A glutamate on one helix of this Psychrobacter phage tail protein is the site's most distinctive residue: the starting antibody Fv meets it with hydrogen bonds, a salt bridge and close packing. Every structure and binding outcome here is a computed prediction, with no experimental measurement behind it.

Target: MALTKKNTKNAVLGKTQLLSAIASSAMLAPSRLPIKELDADVFVKRMTLGERDEYFEAMKEVKGKGNVEAFIIALVDENNEPLFTLDDIDIVKTIPPVLTDAVILEFNVINRFVIKKPEKKDDTDQPQEDEDLKNS

Starting design: VH: QVQLVQSGAEVKKPGSSVKVSCKASGGTFSGLPVSWVRQAPGQGLEWMGGIRPTSGTTNYAQKFQGRVTITADESTSTAYMELSSLRSEDTAVYYCARAHILSSYVLAIWGQGTMVTVSS VL: DIQMTQSPSTLSASVGDRVTITCRASRDISNLLAWYQQKPGKAPKLLIYLADILKSGVPSRFSGSGSGTEFTLTISSLQPDDFATYYCQQANPRYPITFGGGTKVEIK

The predicted pose of the binder on its target:
């Protein structure tokens, strides 16, 4: 039954198996972000595809003027529940930019609003290496 | 695209109760507040109350306090509104609506409405 | 509760007209106001939120303005699809949600 990990190809998932695997994974778990200025960690929200699309459309509508609202969405507890609500806008406006910028940056990275380009790795992109694995 | 699908029309007698369901289709409520709004025939819109589906926290308009109960079941992505002690004045279309992601009191996505008729 | 007063209650207009609907809040609600369009037998549709932010998919002939207690919805050149009833709605979280009485825009 068990092959060595070196010899076993990954399973190919159908629809039901994929959804079950996602539900049991940490792919939607919030991201833990250390804040050195506070000697503490916060959590940053990880979105589903549908949540991300709706958020993107909303940010286009406000032409990037929703920074307070973005921070309220992004800052969560370990269960993906917001720490602040939109009732807290006045309080949130008093929070230092060093914290709010760090949270929003992490939020944008983990939800792929900022697409990191692959590092330039000449030795990994050479024909002698298996380039196909990087494309899949 | 999340859609809100409501239960079918109901005909009720005075003094009874009605429970209307509102199911998120093509997604979940995404933890955003769900409101209930009614509209009597030929009349304007009237907010009844709302719920934050994850915490279960509710808020009711004073007019309906004591007669309306709003609940949510996150496992089925369904919200419910129950109105008790029905009167003929409660004849209306009942809508659910989910909040806009940037503004919790702005109603961005609406169900199709449920007609509730209260008659003898 | 915030009372929302819409005017006019009914407006007759022709295609191509500039239409202006006003909404007054009984207290300052900042810019936290939404506008909805409703056609007979249909659910309301969000047009504008934060007083002047146009919802995606809403034609650019619609615009909103105002803050504090006075708000305006404008249709720059009325189209046949715009004959409907329009509602303003207070959206400041300090107060319960309330709607204006509605403005029915009819063909002249």
């Amino acid at each position: 039954m068990a092959l060595t990990k070196k010899n076993t190809k990954n399973a190919v998932l159908g629809k039901t198996q994929l959804l079950s695997a996602i539900a049991s994974s940490a792919m939607l778990a919030p991201s833990r972000l250390p804040i050195k200025e506070l000697d503490a960690d916060v959590f940053v929200k990880r979105m589903t595809l549908g949540e991300r699309d709706e958020y993107f459309e909303a940010m286009k509508e406000v032409k990037g003027k929703g920074n307070v609202e973005a921070f309220i969405i992004a800052l969560v507890d370990e269960n993906n529940e917001p720490l602040f609500t939109l009732d807290d806008i006045d309080i949130v406006k008093t929070i230092p930019p060093v914290l709010t910028d760090a949270v929003i940056l992490e939020f944008n990275v983990i939800n792929r609003f900022v697409i990191k380009k692959p590092e330039k790795k000449d030795d990994t992109d050479q024909p002698q290496e298996d380039e196909d694995l990087k494309n899949s | 695209q999340v859609q809100l699908v409501q239960s079918g029309a109901e005909v009720k007698k005075p003094g009874s109760s009605v429970k209307v369901s509102c199911k998120a289709s093509g997604g979940t409520f995404s933890g955003l507040p769900v409101s209930w709004v009614r509209q009597a025939p030929g009349q304007g819109l009237e907010w009844m109350g709302g719920i934050r589906p994850t915490s279960g926290t509710t808020n009711y308009a004073q007019k309906f306090q004591g007669r309306v109960t709003i609940t949510a079941d996150e496992s089925t992505s369904t919200a419910y509104m129950e109105l008790s002690s029905l009167r003929s004045e409660d004849t209306a279309v009942y809508y659910c609506a989910r909040a806009h992601i940037l503004s919790s009191y702005v109603l961005a996505i609406w169900g199709q409405g449920t007609m509730v008729t209260v008659s003898s | 509760d915030i009372q929302m007063t819409q005017s006019p209650s009914t407006l007759s207009a022709s295609v191509g007209d500039r239409v202006t609907i006003t909404c007054r809040a009984s207290r300052d609600i900042s810019n936290l106001l939404a506008w909805y369009q409703q056609k007979p037998g249909k659910a309301p549709k969000l047009l504008i939120y934060l007083a002047d932010i146009l919802k995606s998919g809403v034609p650019s002939r619609f615009s909103g303005s105002g803050s504090g207690t006075e708000f305006t919805l404008t249709i720059s050149s009325l189209q046949p699809d715009d004959f409907a009833t329009y509602y303003c709605q207070q959206a400041n979280p300090r107060y319960p949600i309330t709607f204006g009485g509605g403005t029915k825009v009819e063909i002249k």

Numbering is sequential along each chain, and residues without a heavy-chain or light-chain label belong to the target. That glutamate is E61, contacted by light-chain Y49, I53, K55 and S56. Nearby, heavy-chain I101 and L102 in CDR-H3 lie against the target's helices. Each candidate is compared with the template, meaning the best design so far, which at first is the starting design.

The first candidate combines heavy-chain S30A with light-chain L50V and P93D, and predicted affinity is about unchanged. The alanine still touches E51 but cannot keep the serine's hydrogen bond, while the valine is as peripheral as the leucine was. The new CDR-L3 aspartate rests on T85, close to the like charge of D87, at no evident net cost.

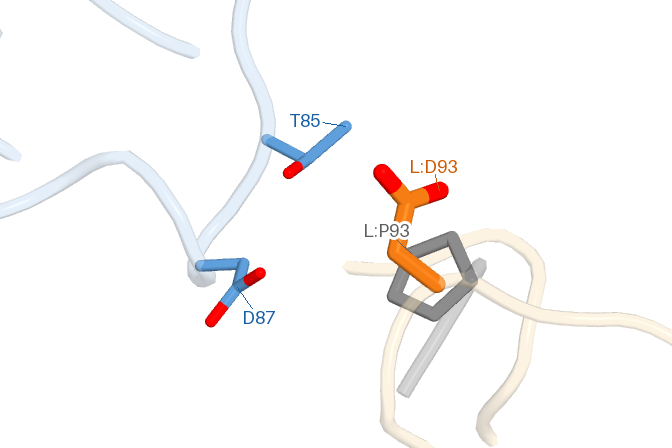
Light-chain P93D beside T85 and D87, with the old binder overlaid on the new pose; old side chains are gray, new ones orange and target residues blue. The close-ups each come from a single predicted structure, whose polar contacts are dashed; some don't hold up in repeat predictions, and the text doesn't count them.

With heavy-chain H100W and I101N plus light-chain I53M, the Fv is predicted to bind far worse. No reliable pose emerges. In the template, heavy-chain H100 only grazes A58 and E61, heavy-chain I101 lies against E54 and Y55, and light-chain I53 covers E61 and V62. Asparagine probably replaces that nonpolar packing poorly, though the bulky tryptophan or the methionine could also be responsible.

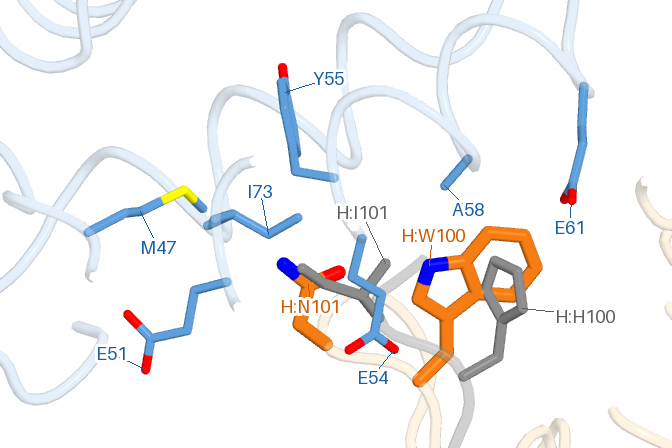
Heavy-chain I101N and H100W near E54, Y55, A58 and E61, overlaid on the earlier pose.

Light-chain A91S, alone, has a neutral predicted effect. Neither side chain makes a steady target contact from this CDR-L3 position, so the template stays.

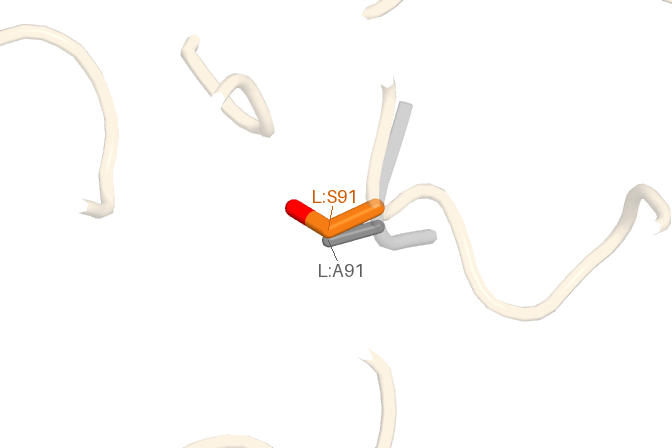
Light-chain A91S, with no target residue close enough to draw.

Next come heavy-chain L102T and light-chain Y49L and K55D, and predicted affinity decreases sharply. The model cannot place this Fv with confidence. Heavy-chain L102 had covered A58, M59, V62 and E69, a largely nonpolar patch for which threonine is probably too small and polar. The light-chain mutations remove the framework tyrosine's hydrogen bond to E61 and turn its salt-bridge partner into a like charge. Any of these could matter.

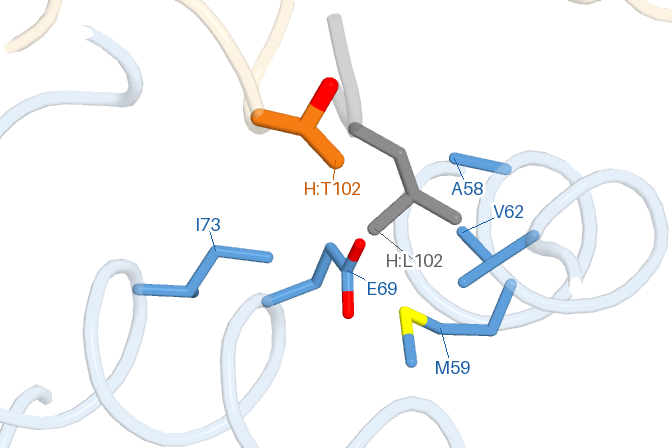
Heavy-chain L102T with A58, M59, V62, E69 and I73.

For heavy-chain L102R with light-chain S56D and P93D, the predicted effect is strongly negative. The pose is again uncertain. Arginine brings charge to the patch the leucine covered, and aspartate replaces a CDR-L2 serine that hydrogen-bonded to E57 and E61. Light-chain P93D was tolerated in an earlier combination, making the other two likelier causes.

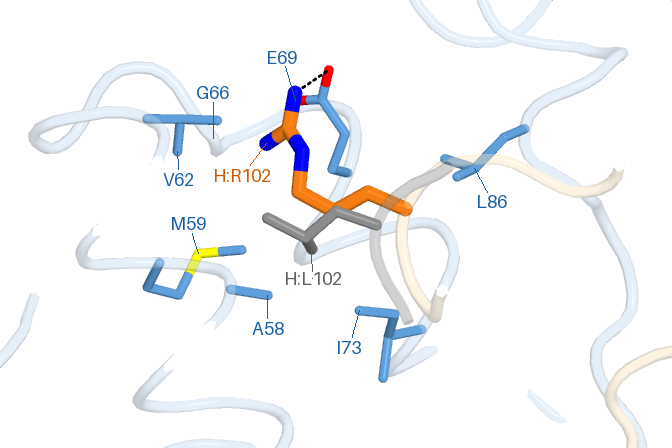
Heavy-chain L102R among A58, M59, V62, E69 and I73.

Heavy-chain R52H and R98Y leave predicted affinity roughly level. The first removes only a glancing contact with T85. The second trades a salt bridge with E54 for a faint touch, while heavy-chain I101 gains packing on E51. That salt bridge appears dispensable in this setting.

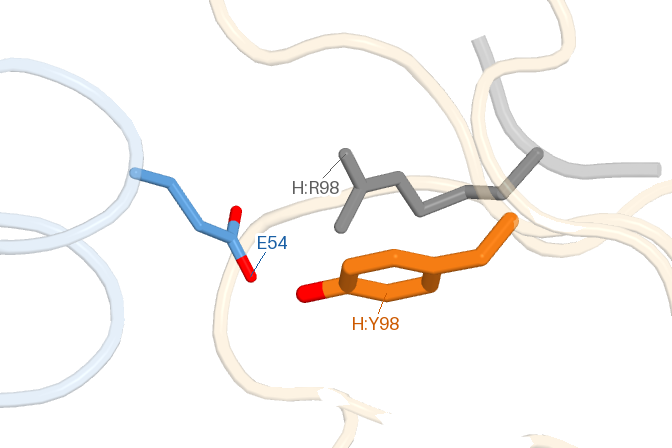
Heavy-chain R98Y beside E54.

A candidate carrying heavy-chain H100Y and light-chain L50S and S56G is predicted to bind about as well as the template. The tyrosine improves on the histidine's slight contacts, lying against A58 and hydrogen-bonding to E61, and the new serine merely brushes L86. Glycine gives up the side-chain bonds to E57 and E61 but keeps the backbone bond to E61. The pose shifts, and gains and losses may simply cancel.

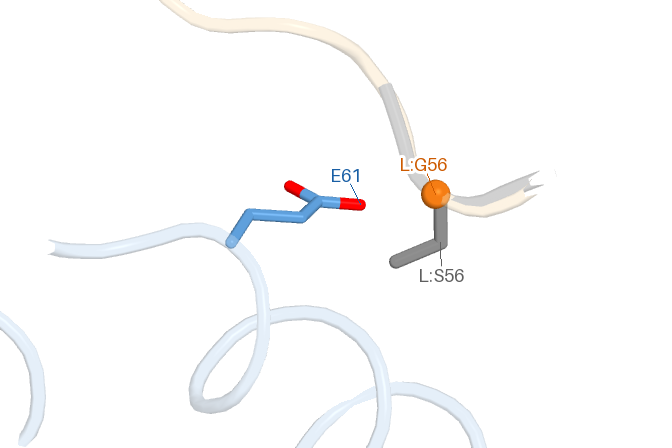
Light-chain S56G beside E61, with the old binder overlaid on the new pose.

Pairing heavy-chain L102D with light-chain R94P makes predicted affinity decrease steeply. No dependable pose is found. Aspartate would put a negative charge against nonpolar residues and near E69, while proline removes the CDR-L3 salt bridge to D90.

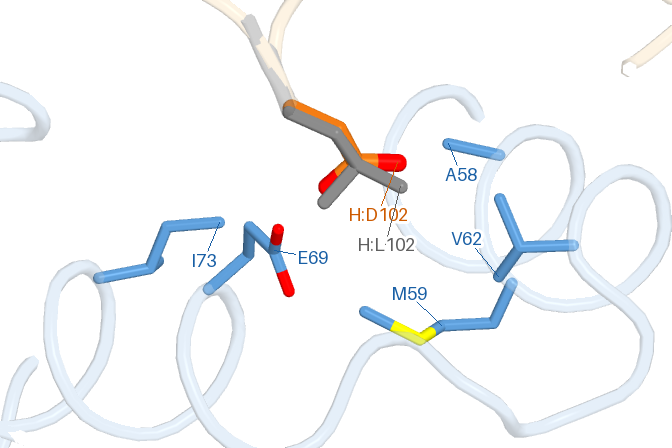
Heavy-chain L102D near A58, M59, V62, E69 and I73, overlaid on the earlier pose.

Heavy-chain T54I and L102R together are predicted to bind much worse. Here too the placement is unresolved. Isoleucine cannot make the CDR-H2 threonine's hydrogen bond to E81, but other candidates lost that bond without a net penalty. Suspicion therefore falls on arginine in the nonpolar patch.

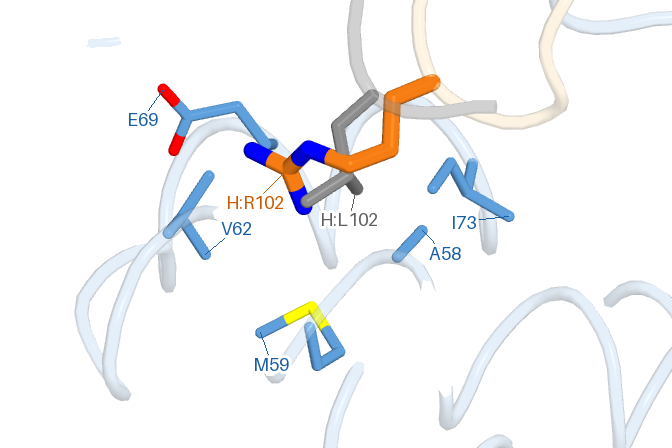
Heavy-chain L102R facing A58, M59, V62, E69 and I73.

The predicted effect of heavy-chain L32D with light-chain Y49D and R94N is heavily negative. The Fv has no trustworthy pose. One aspartate replaces a leucine at the edge of E54, the other replaces the tyrosine bonded to E61, and asparagine removes the positive charge facing D90. Repulsion from this acidic surface is a plausible explanation.

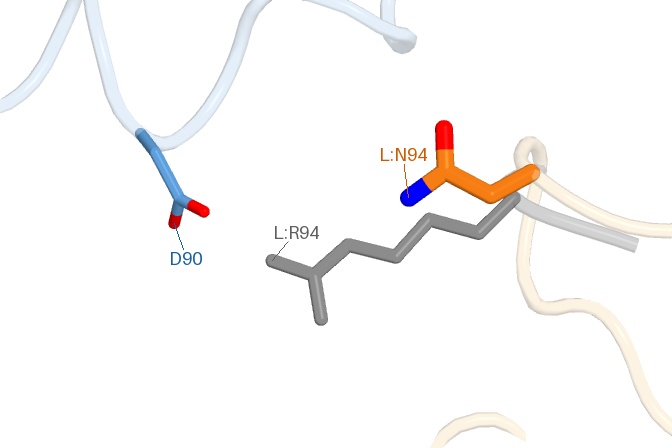
Light-chain R94N near D90, overlaid on the earlier pose.

Light-chain L54F and K55E decrease predicted affinity. Phenylalanine only skims E61, as leucine did, whereas the new glutamate loses the lysine's salt bridge to E61 and finds no steady contact. The charge reversal is the likelier cause.

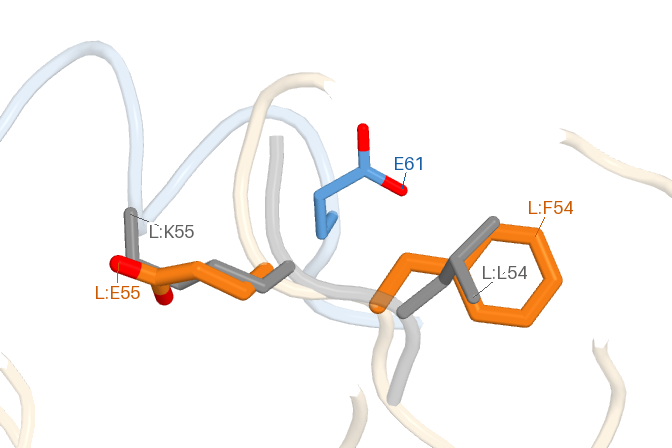
Light-chain L54F and K55E beside E61, with the old binder overlaid on the new pose.

With heavy-chain L102F and S104N plus light-chain A91S, predicted affinity increases. The pose shifts, and the phenylalanine keeps A58, V62 and E69, loses M59, and reaches I73 and L86, forming a backbone hydrogen bond with the latter. The asparagine, like the serine before it, makes only slight contact, and the light-chain serine just grazes D87. The ring's broader coverage is a reasonable explanation, although it is not tested alone. Light-chain R94 loses its salt bridge to D90, so that bridge seems optional. All three mutations enter the template.

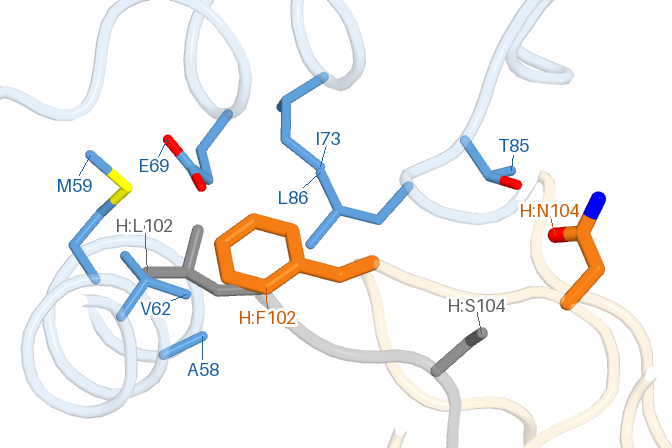
Heavy-chain L102F and S104N with A58, V62, E69, I73, T85 and L86.

Light-chain K55R, by itself, has a positive predicted effect. The salt bridge to E61 persists, and neighboring light-chain S56 regains a hydrogen bond to E57 that the shifted pose had lost. Arginine's longer reach and flat guanidinium group may suit the carboxylate better. This becomes the template.

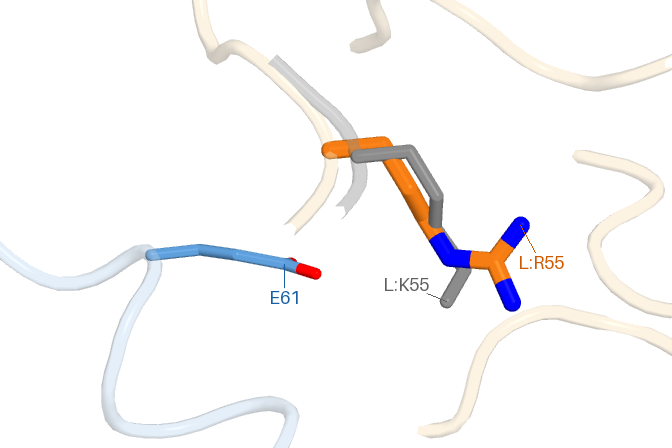
Light-chain K55R beside E61.

The combination of heavy-chain S55K and light-chain L32Y is predicted to bind better. The serine had contacted N79 and E81, and the leucine D87, yet neither replacement steadily touches the target, so their own contacts do not explain the result. Elsewhere, heavy-chain R52 gains a salt bridge to D87, heavy-chain F102 reaches Y55, and the backbone of heavy-chain G27 bonds to T48. Both mutations are carried forward.

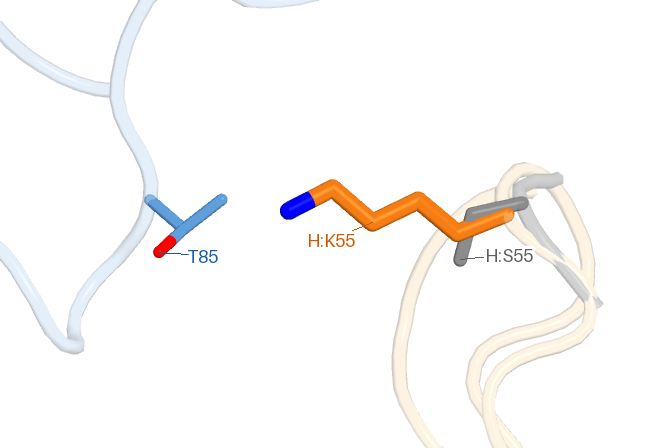
Heavy-chain S55K near T85, with the old binder overlaid on the new pose.

After heavy-chain F29S and light-chain R55T, predicted affinity decreases greatly. The CDR-H1 phenylalanine had spanned K45, E51, E54 and I73, while serine touches only E51. Threonine loses the salt bridge and hardly reaches E61. The pose shifts, and both losses probably contribute.

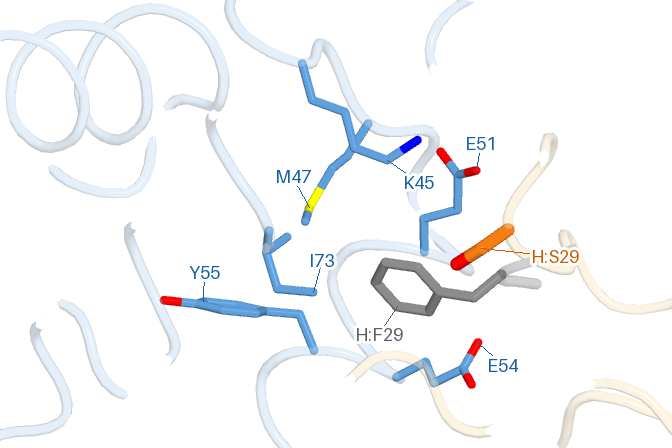
Heavy-chain F29S with K45, E51, E54 and I73.

Heavy-chain G26D, T28A and F102I give a candidate predicted to bind far worse. The two CDR-H1 positions have little or no direct contact before or after, although neighboring residues lose their hold on T48, K45 and E51. Isoleucine retains A58 and E69 but lets go of Y55, M59, V62 and I73. Hydrophobicity alone seems insufficient here, though the CDR-H1 mutations may share the blame.

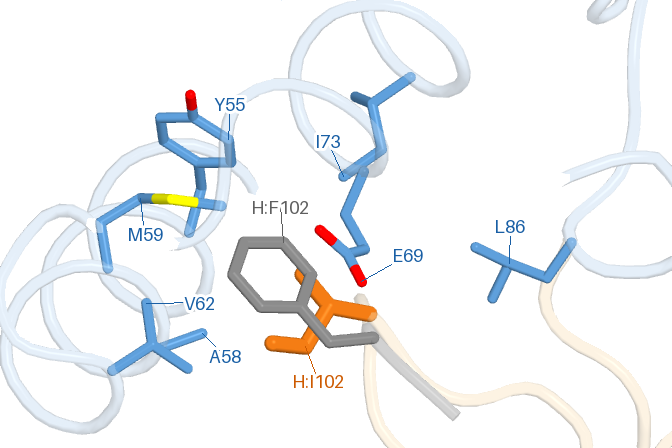
Heavy-chain F102I with Y55, A58, M59, V62, E69 and I73.

The best design overall carries heavy-chain S55K, L102F and S104N and light-chain L32Y, K55R and A91S. Its modelled interface is confident, and it is predicted to bind far better than the start.

Final design: VH: QVQLVQSGAEVKKPGSSVKVSCKASGGTFSGLPVSWVRQAPGQGLEWMGGIRPTKGTTNYAQKFQGRVTITADESTSTAYMELSSLRSEDTAVYYCARAHIFSNYVLAIWGQGTMVTVSS VL: DIQMTQSPSTLSASVGDRVTITCRASRDISNYLAWYQQKPGKAPKLLIYLADILRSGVPSRFSGSGSGTEFTLTISSLQPDDFATYYCQQSNPRYPITFGGGTKVEIK

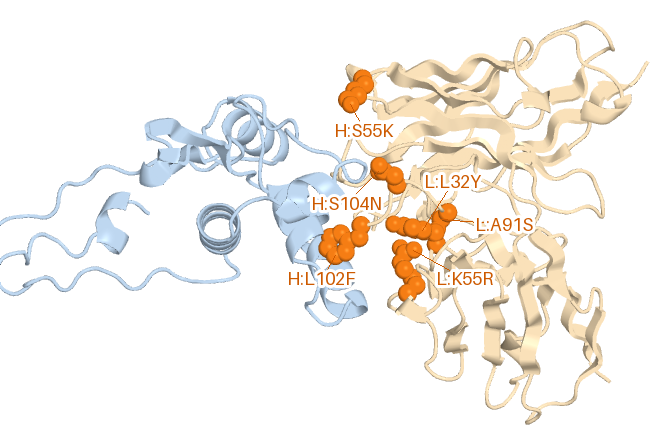
The final complex, with the target pale blue, the binder pale orange and side chains that differ from the start as orange spheres.

The predictions favor broad nonpolar packing with polar partners for the surrounding acids. Heavy-chain position 102 does best as phenylalanine, covering Y55, A58, M59, V62, E69 and I73, with heavy-chain I101 and F29 extending the packing toward E54 and E51. Light-chain position 55 favors a positive charge facing E61, arginine over lysine, supported by hydrogen bonds from light-chain Y49 and S56 and heavy-chain H100. D87 is met by a salt bridge from heavy-chain R52 and hydrogen bonds from heavy-chain N104 and Y105.

The things to avoid come from combined mutations, so they are less certain: charged, small polar or beta-branched side chains at heavy-chain 102, small or polar replacements at heavy-chain 29 and 101, and any loss of the positive charge facing E61, or new acids beside it.